Nanobody changes against a cyanobacterial protein

The target is a glycosyl transferase family 3 N-terminal domain-containing protein from Cyanobacteriota.

Target sequence: MQAPIHLPGSQTPPLETPTDQLIREILAARRITRADQERFMAILLSKTSLGEKEQTQINLLFDALRNGRLRVVD

Starting nanobody, numbered sequentially like the target: QVQLQESGGGLVQPGGSLRLSCAASGFTSNTYALNWVRQAPGEGREWVSSIYPVVDKTYYADSVKGRFTIARDNVKNTLYLLMDSLKSDDTAVYYCARIQRDPRNPGIVTISWGQGTQVTVSS

Structure prediction before any mutation:
């Protein structure tokens, strides 16, 4: 009998904001699309404050751009 | 303490052109992105264009691509938005915004905004 794909109490709730999730996906894909940039900027530039994890992820994103680890695609 | 100041807005006819400027003192290696954002009446803020200084790459929203050009002048510390082929849908207050790492607290990211400049495209 195969167990359910998802169990109650497992680590499935988003522990991340939408911004954190978007940045993580961009970094994992090693590419950033224009749509990604639009969503990222729309979310980021609407916020009144940034959480500690969000600021860490933003620093990682821009470091990856600086170091050439992200390819800009559409 | 305001370090960003926009200018160059005004009234223009459809098909016209404008150049917006943003005096942005203190460009540093901590500057992640320089941005133009607009807000039309009754709408949320809409990202328009960005430049990432470290990689010197520019990006545009689909709605302005091919008509707008973002540029910077590192001698004058000025960000520009060159707007051509203006349409009524471009009517908005245009803001410059700077995303940067705080030089005193490297884990902190800040977003600085100007006061905005009105662009009105009307016949």
């Amino acid at each position: 009998m195969q167990a359910p794909i998802h169990l109650p109490g497992s680590q499935t709730p988003p522990l991340e904001t939408p911004t954190d999730q978007l940045i993580r996906e961009i970094l994992a894909a090693r590419r950033i699309t224009r749509a990604d940039q639009e969503r990222f900027m729309a979310i980021l530039l609407s916020k009144t404050s940034l959480g500690e994890k969000e600021q860490t992820q933003i620093n990682l994103l821009f470091d990856a751009l600086r170091n050439g680890r992200l390819r800009v695609v559409d | 303490q305001v370090q960003l100041q926009e200018s160059g807005g005004g009234l223009v006819q459809p098909g016209g052109s404008l150049r917006l400027s943003c005096a942005a003192s203190g460009f540093t290696s901590n500057t992640y992105a320089l941005n133009w954002v607009r807000q039309a009446p009754g709408e949320g803020r809409e990202w328009v264009s960005s430049i990432y200084p470290v990689v010197d790459k520019t990006y545009y929203a689909d709605s302005v691509k091919g008509r707008f050009t973002i540029a910077r002048d590192n001698v004058k510390n000025t960000l520009y938005l060159l707007m051509d082929s203006l349409k009524s849908d471009d009517t908005a207050v245009y803001y410059c915004a700077r995303i940067q790492r705080d030089p005193r607290n490297p884990g902190i990211v800040t977003i600085s905004w100007g006061q905005g400049t009105q662009v009105t495209v009307s016949s």

All structures here are computed, and each outcome reflects how a prediction rates the interface, with nothing measured.

1. What does Ile99Leu do in the binder's CDR3, where isoleucine rests against target Met41, Leu44 and Leu45? Prediction: The modelled interaction gets stronger, and this mutant becomes the baseline. Leucine keeps target Leu44 and exchanges the others for Phe40 and Phe62. Branching farther from the backbone may help it reach these rings.

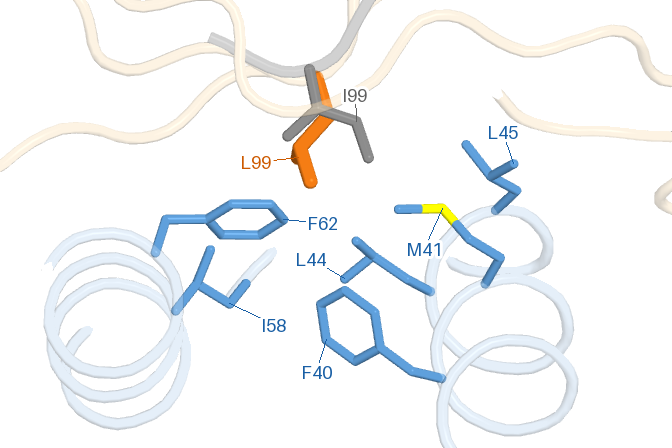
Ile99Leu near target Phe40, Leu44 and Phe62, with the old side chain gray, the new one orange and target residues blue. These views use one predicted model apiece and draw its polar contacts as dashes; the description keeps to bonds found in a majority of the models.

2. Binder Arg101 forms a salt bridge with target Asp63 but lies near the positive Arg66. What follows from Arg101Tyr? Prediction: Predicted affinity decreases sharply. Tyrosine lies against target Arg66, the bridge disappears, and binder Tyr32 loses target Ile58 and Asn59. The bridge probably outweighs the nearby repulsion.

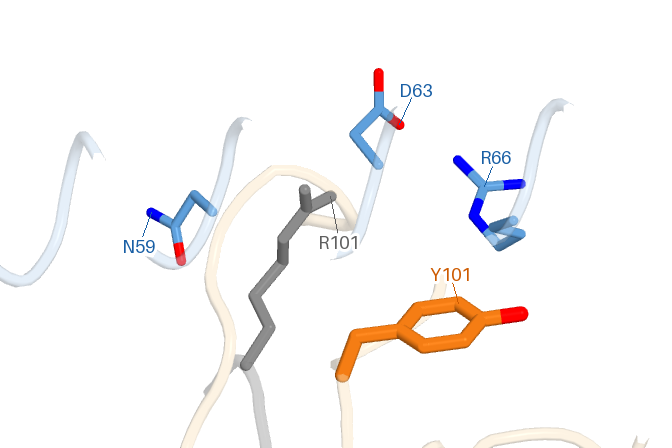
Arg101Tyr beside target Asn59, Asp63 and Arg66.

3. How does Ser50Ile/Ala97Ile fare, given that the serine only grazes target Met41 and the alanine target Leu45? Prediction: It comes out behind in the prediction. Binder Ile50 meets target Gln37, Ile97 finds no stable partner, and binder Tyr52 trades target Met41 for Leu65 and Val72. Added bulk may displace neighbours, though neither change is isolated.

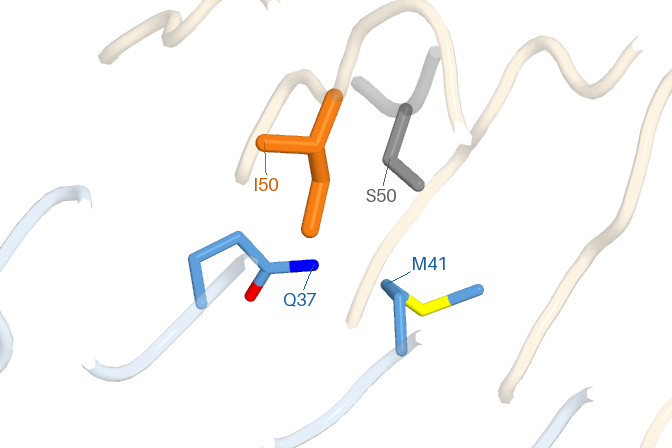
Ser50Ile with target Gln37 and Met41.

4. The backbone of Pro106 in CDR3 hydrogen-bonds to target Asn59. What happens with Pro106Asp? Prediction: The modelled interaction gets weaker. Aspartate makes no lasting contact, which suggests that proline's rigidity positions the loop for that bond.

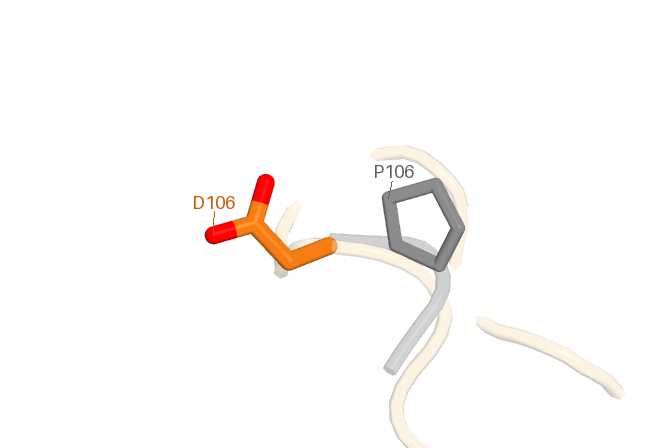
Pro106Asp, with no target residue near enough to draw.

5. What is the effect of Val54Pro in CDR2, where valine leans on target Arg66? Prediction: The mutant falls far behind in the prediction, with no reliable placement on the target. Proline may force an unsuitable bend in this loop.

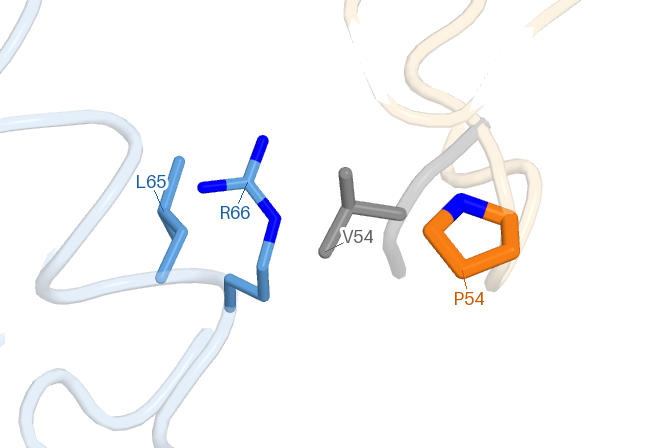
Val54Pro, overlaid on the baseline pose, near target Leu65 and Arg66.

6. Binder Ser50 just brushes target Met41. How does Ser50Asp compare? Prediction: Predicted affinity decreases greatly, and the binding arrangement becomes uncertain. A likely cost is burying a negative charge beside a nonpolar side chain.

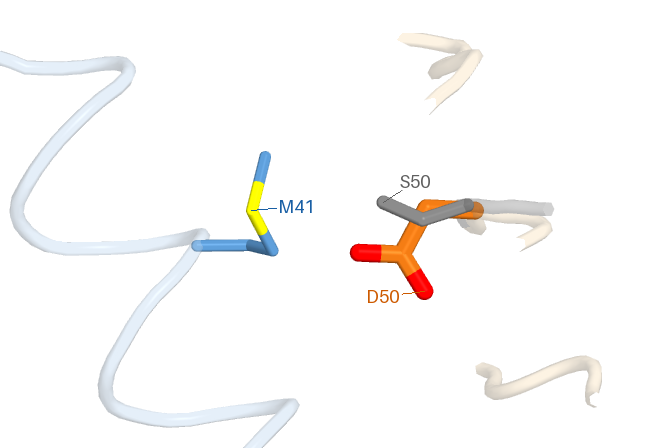
Ser50Asp next to target Met41.

7. Tyr32 in CDR1 touches target Ile58, Asn59 and Phe62 and hydrogen-bonds to Asn59. What does Tyr32Leu do? Prediction: The modelled interaction gets weaker. Leucine retains only target Phe62, and binder Tyr52 loses its hydrogen bond to target Gln37. The cost could lie in such shifts elsewhere as much as at position 32.

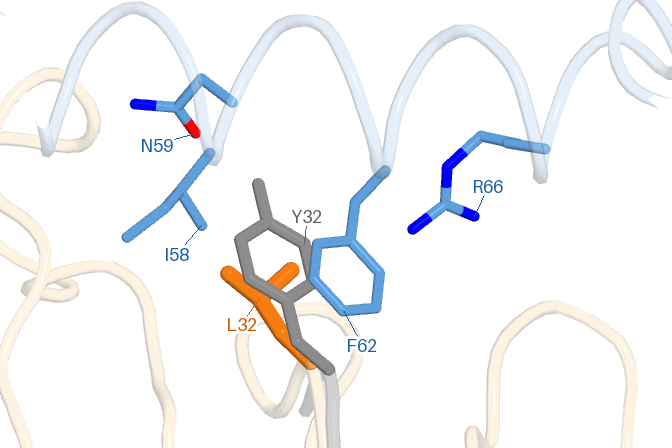
Tyr32Leu facing target Ile58, Asn59 and Phe62.

8. Val109 in CDR3 sits among target Leu50, Gln55 and Ile58, with a backbone hydrogen bond to Gln55. What comes of Val109Leu? Prediction: Predicted affinity decreases steeply, and no dependable complex emerges. Leucine is also nonpolar, so its extra length or different branching is the probable cause.

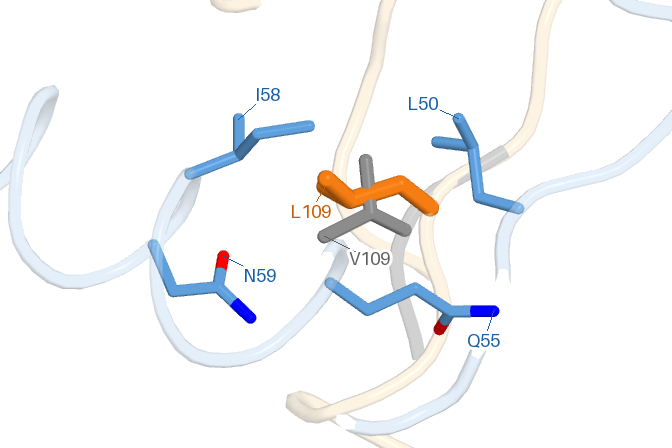
Val109Leu among target Leu50, Gln55 and Ile58.

9. What about Tyr32Ser, again replacing the ring that meets target Ile58, Asn59 and Phe62? Prediction: Predicted affinity is about unchanged, and the baseline stays. Serine keeps only target Phe62, while binder Ala33 gains target Phe62 and binder Ile108 gains target Gln55. These may offset the losses, which include binder Val109's backbone bond. Tyrosine's own contacts appear dispensable.

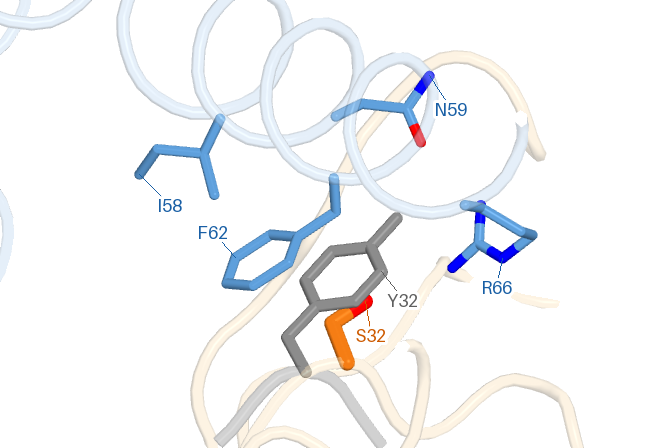
Tyr32Ser facing target Ile58, Asn59 and Phe62.

10. Ile111 in CDR3 contacts target Leu44, Leu45 and Leu50. Where does Ile111Glu land? Prediction: Far behind in the prediction, without a trustworthy placement. A cluster of leucines presumably offers glutamate nothing to replace the water around its charge.

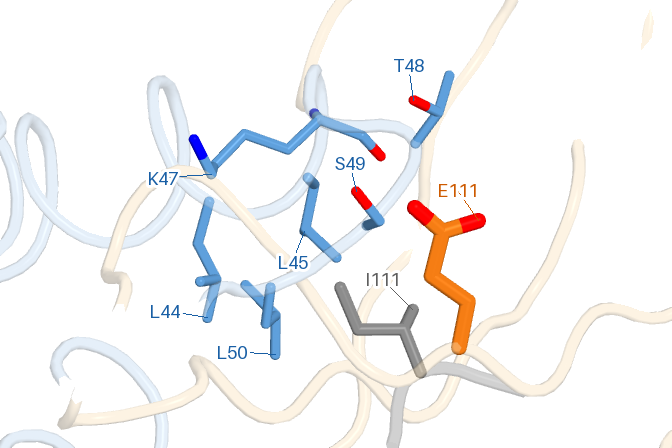
Ile111Glu, overlaid on the baseline pose, near target Leu44, Leu45 and Leu50.

11. How does Val109His fare in valine's niche between target Leu50, Gln55 and Ile58? Prediction: The modelled interaction gets much weaker, and the binder's position is unresolved. Histidine and leucine differ in polarity but are both larger than valine, which points to limited room.

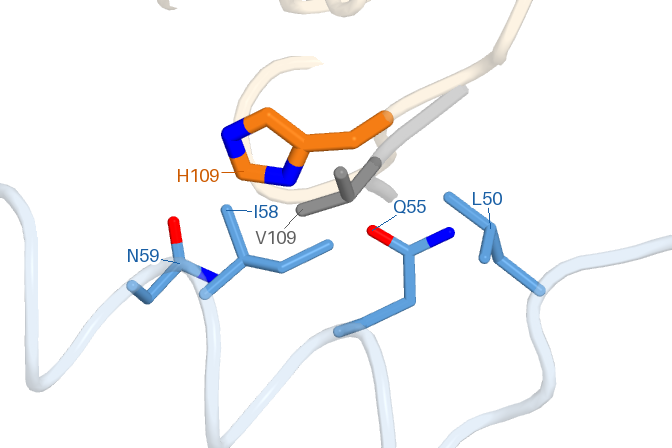
Val109His among target Leu50, Gln55 and Ile58.

12. Binder Asn35 touches target Leu45, while binder Leu99 meets target Phe40, Leu44 and Phe62. What does Asn35Ser/Leu99Pro bring? Prediction: A large decrease in predicted affinity, with no convincing bound arrangement. Proline could remove nonpolar packing and distort CDR3, but its effect cannot be separated from the serine's.

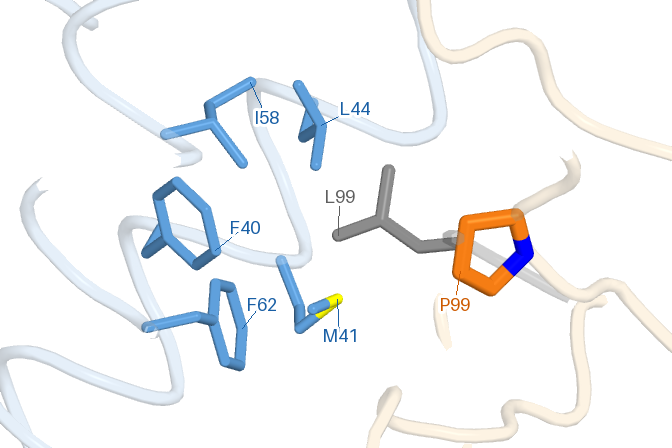
Leu99Pro, overlaid on the baseline pose, near target Phe40, Leu44 and Phe62.

13. What happens with Tyr32Lys/Val54Tyr, replacing the tyrosine on target Ile58, Asn59 and Phe62 and the valine on target Arg66? Prediction: The mutant comes out far behind in the prediction. Binder Lys32 keeps target Phe62 and forms a salt bridge with Asp63, but approaches Arg66, which binder Tyr54 also touches. Binder Val109 loses target Leu50 and Gln55. Repulsion, bulk or both may be responsible.

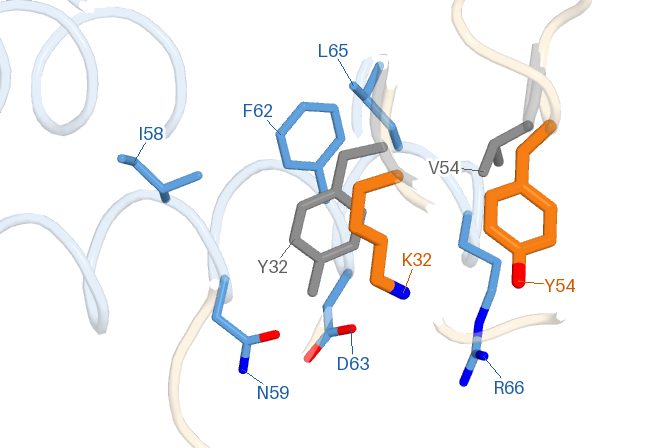
Tyr32Lys/Val54Tyr with target Phe62, Asp63 and Arg66.

14. Tyr52 in CDR2 contacts target Gln37, Met41 and Phe62 and hydrogen-bonds to Gln37. What is the effect of Tyr52Trp? Prediction: Predicted affinity increases, and the change joins the baseline. Tryptophan gives up the hydrogen bond but keeps those neighbours and adds target Ile32, Phe40 and Leu65. Its broader ring seems to cover this largely nonpolar patch more fully.

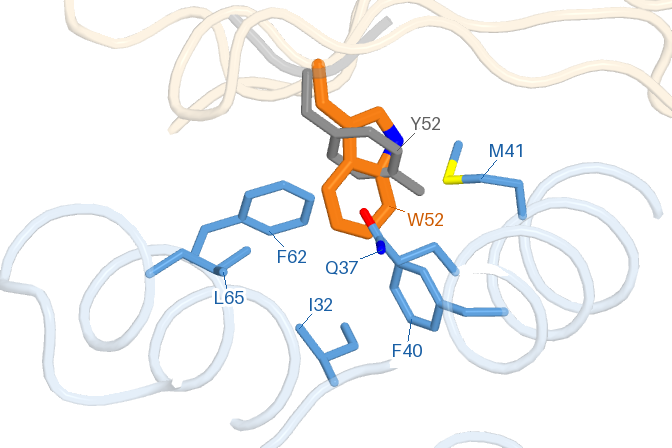
Tyr52Trp among target Ile32, Gln37, Phe40, Met41, Phe62 and Leu65.

15. Binder Val55 scarcely reaches target Leu65 and Val72, and binder Ile111 now rests on target Leu44 and Leu50. How does Val55Ile/Ile111Leu compare? Prediction: It comes out ahead in the prediction, and both changes enter the baseline. Ile55 settles against target Leu65 and Val72, Leu111 keeps only target Leu44, and binder Arg45 hydrogen-bonds to the backbone of target Leu45. Isoleucine may close a gap, but the gain belongs to the pair.

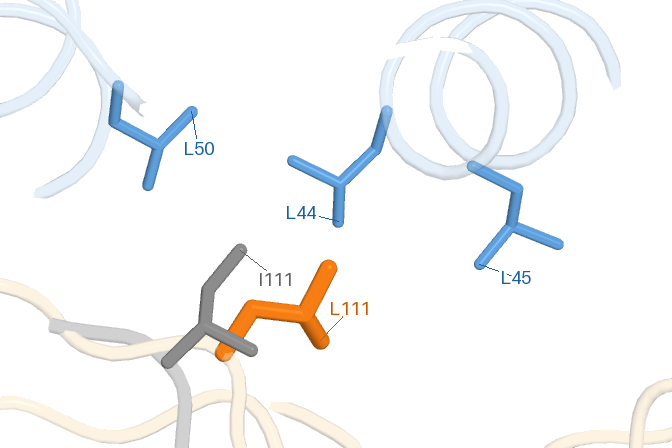
Ile111Leu beside target Leu44, Leu45 and Leu50.

16. On this baseline, binder Tyr32 touches target Ile58, Asn59 and Phe62, still hydrogen-bonding to Asn59. What does Tyr32Leu do here? Prediction: The modelled interaction is about as strong as before, and tyrosine stays. Leucine again keeps only target Phe62, while binder Ser29 regains a backbone bond to target Arg66. The same change was costly earlier, so its effect seems to depend on the surrounding interface.

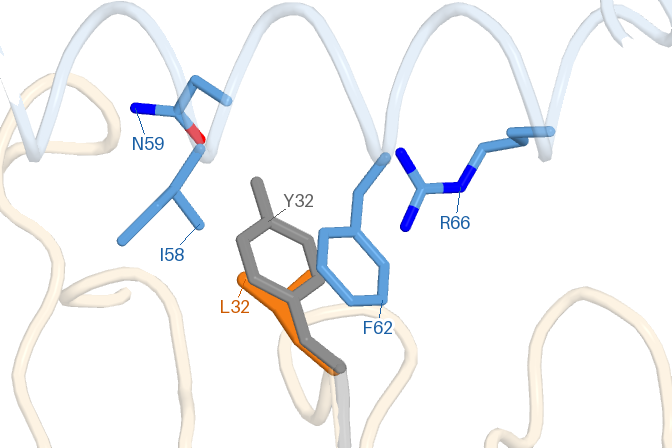
Tyr32Leu near target Ile58, Asn59, Phe62 and Arg66.

17. Binder Val54 lies against target Leu65 and Arg66, and binder Arg101 hydrogen-bonds to target Asn59 and pairs with Asp63. What follows from Val54Gly/Arg101His? Prediction: Predicted affinity decreases sharply. Glycine has no stable contact, histidine only skims target Arg66, and binder Tyr32 loses target Ile58 and Asn59. The resemblance to Arg101Tyr implicates the lost arginine, though glycine may contribute.

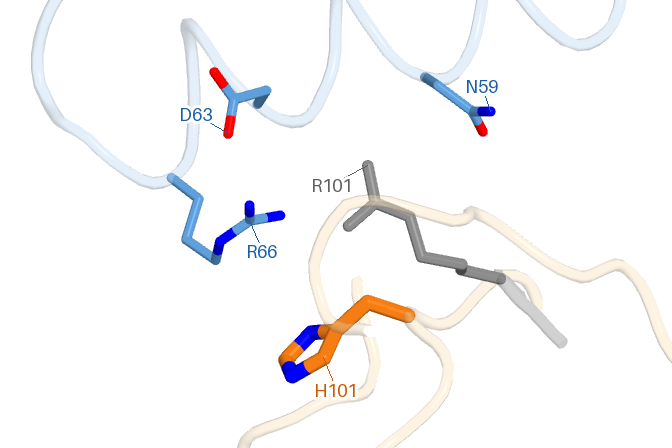
Arg101His beside target Asn59, Asp63 and Arg66.

The best design carries Tyr52Trp/Val55Ile/Ile99Leu/Ile111Leu. It comes out far ahead of the start in the prediction, with a confidently modelled interface.

Its sequence: QVQLQESGGGLVQPGGSLRLSCAASGFTSNTYALNWVRQAPGEGREWVSSIWPVIDKTYYADSVKGRFTIARDNVKNTLYLLMDSLKSDDTAVYYCARLQRDPRNPGIVTLSWGQGTQVTVSS

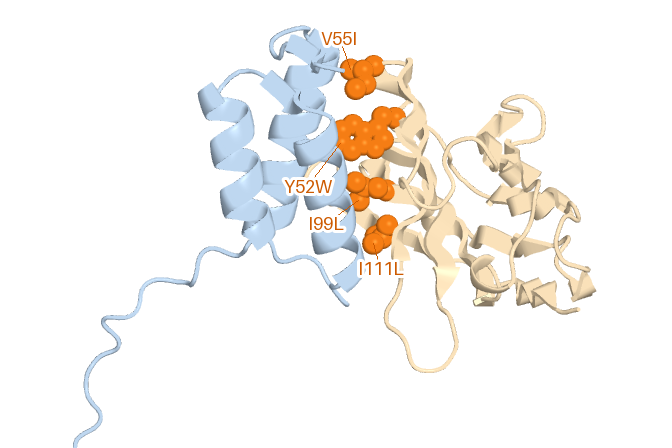
The whole complex, with the target pale blue, the binder pale orange and the side chains of Tyr52Trp/Val55Ile/Ile99Leu/Ile111Leu as orange spheres.

Against this target, the predictions favor closely fitted nonpolar side chains on its helices. Binder Trp52 and Leu99 have the clearest support: each helps as a single change, and both reach target Phe40 and Phe62. Binder Ile55 and Leu111, supported only as a pair, cover target Leu65, Val72 and Leu44.

Around that core, the predictions favor keeping the binder's compact Val109 near target Gln55 and Ile58, its rigid Pro106 by target Asn59, and its positive Arg101 opposite target Asp63. Binder Val54 is also worth keeping, although only proline is tested there alone. Position 32 is more tolerant, depending on the replacement and its surroundings.

They disfavor acidic side chains at binder positions 50, 106 and 111, larger ones at 109, and proline at 54 and possibly 99. Extra bulk appears useful where there is nonpolar surface left to cover, and costly where the fit is already close.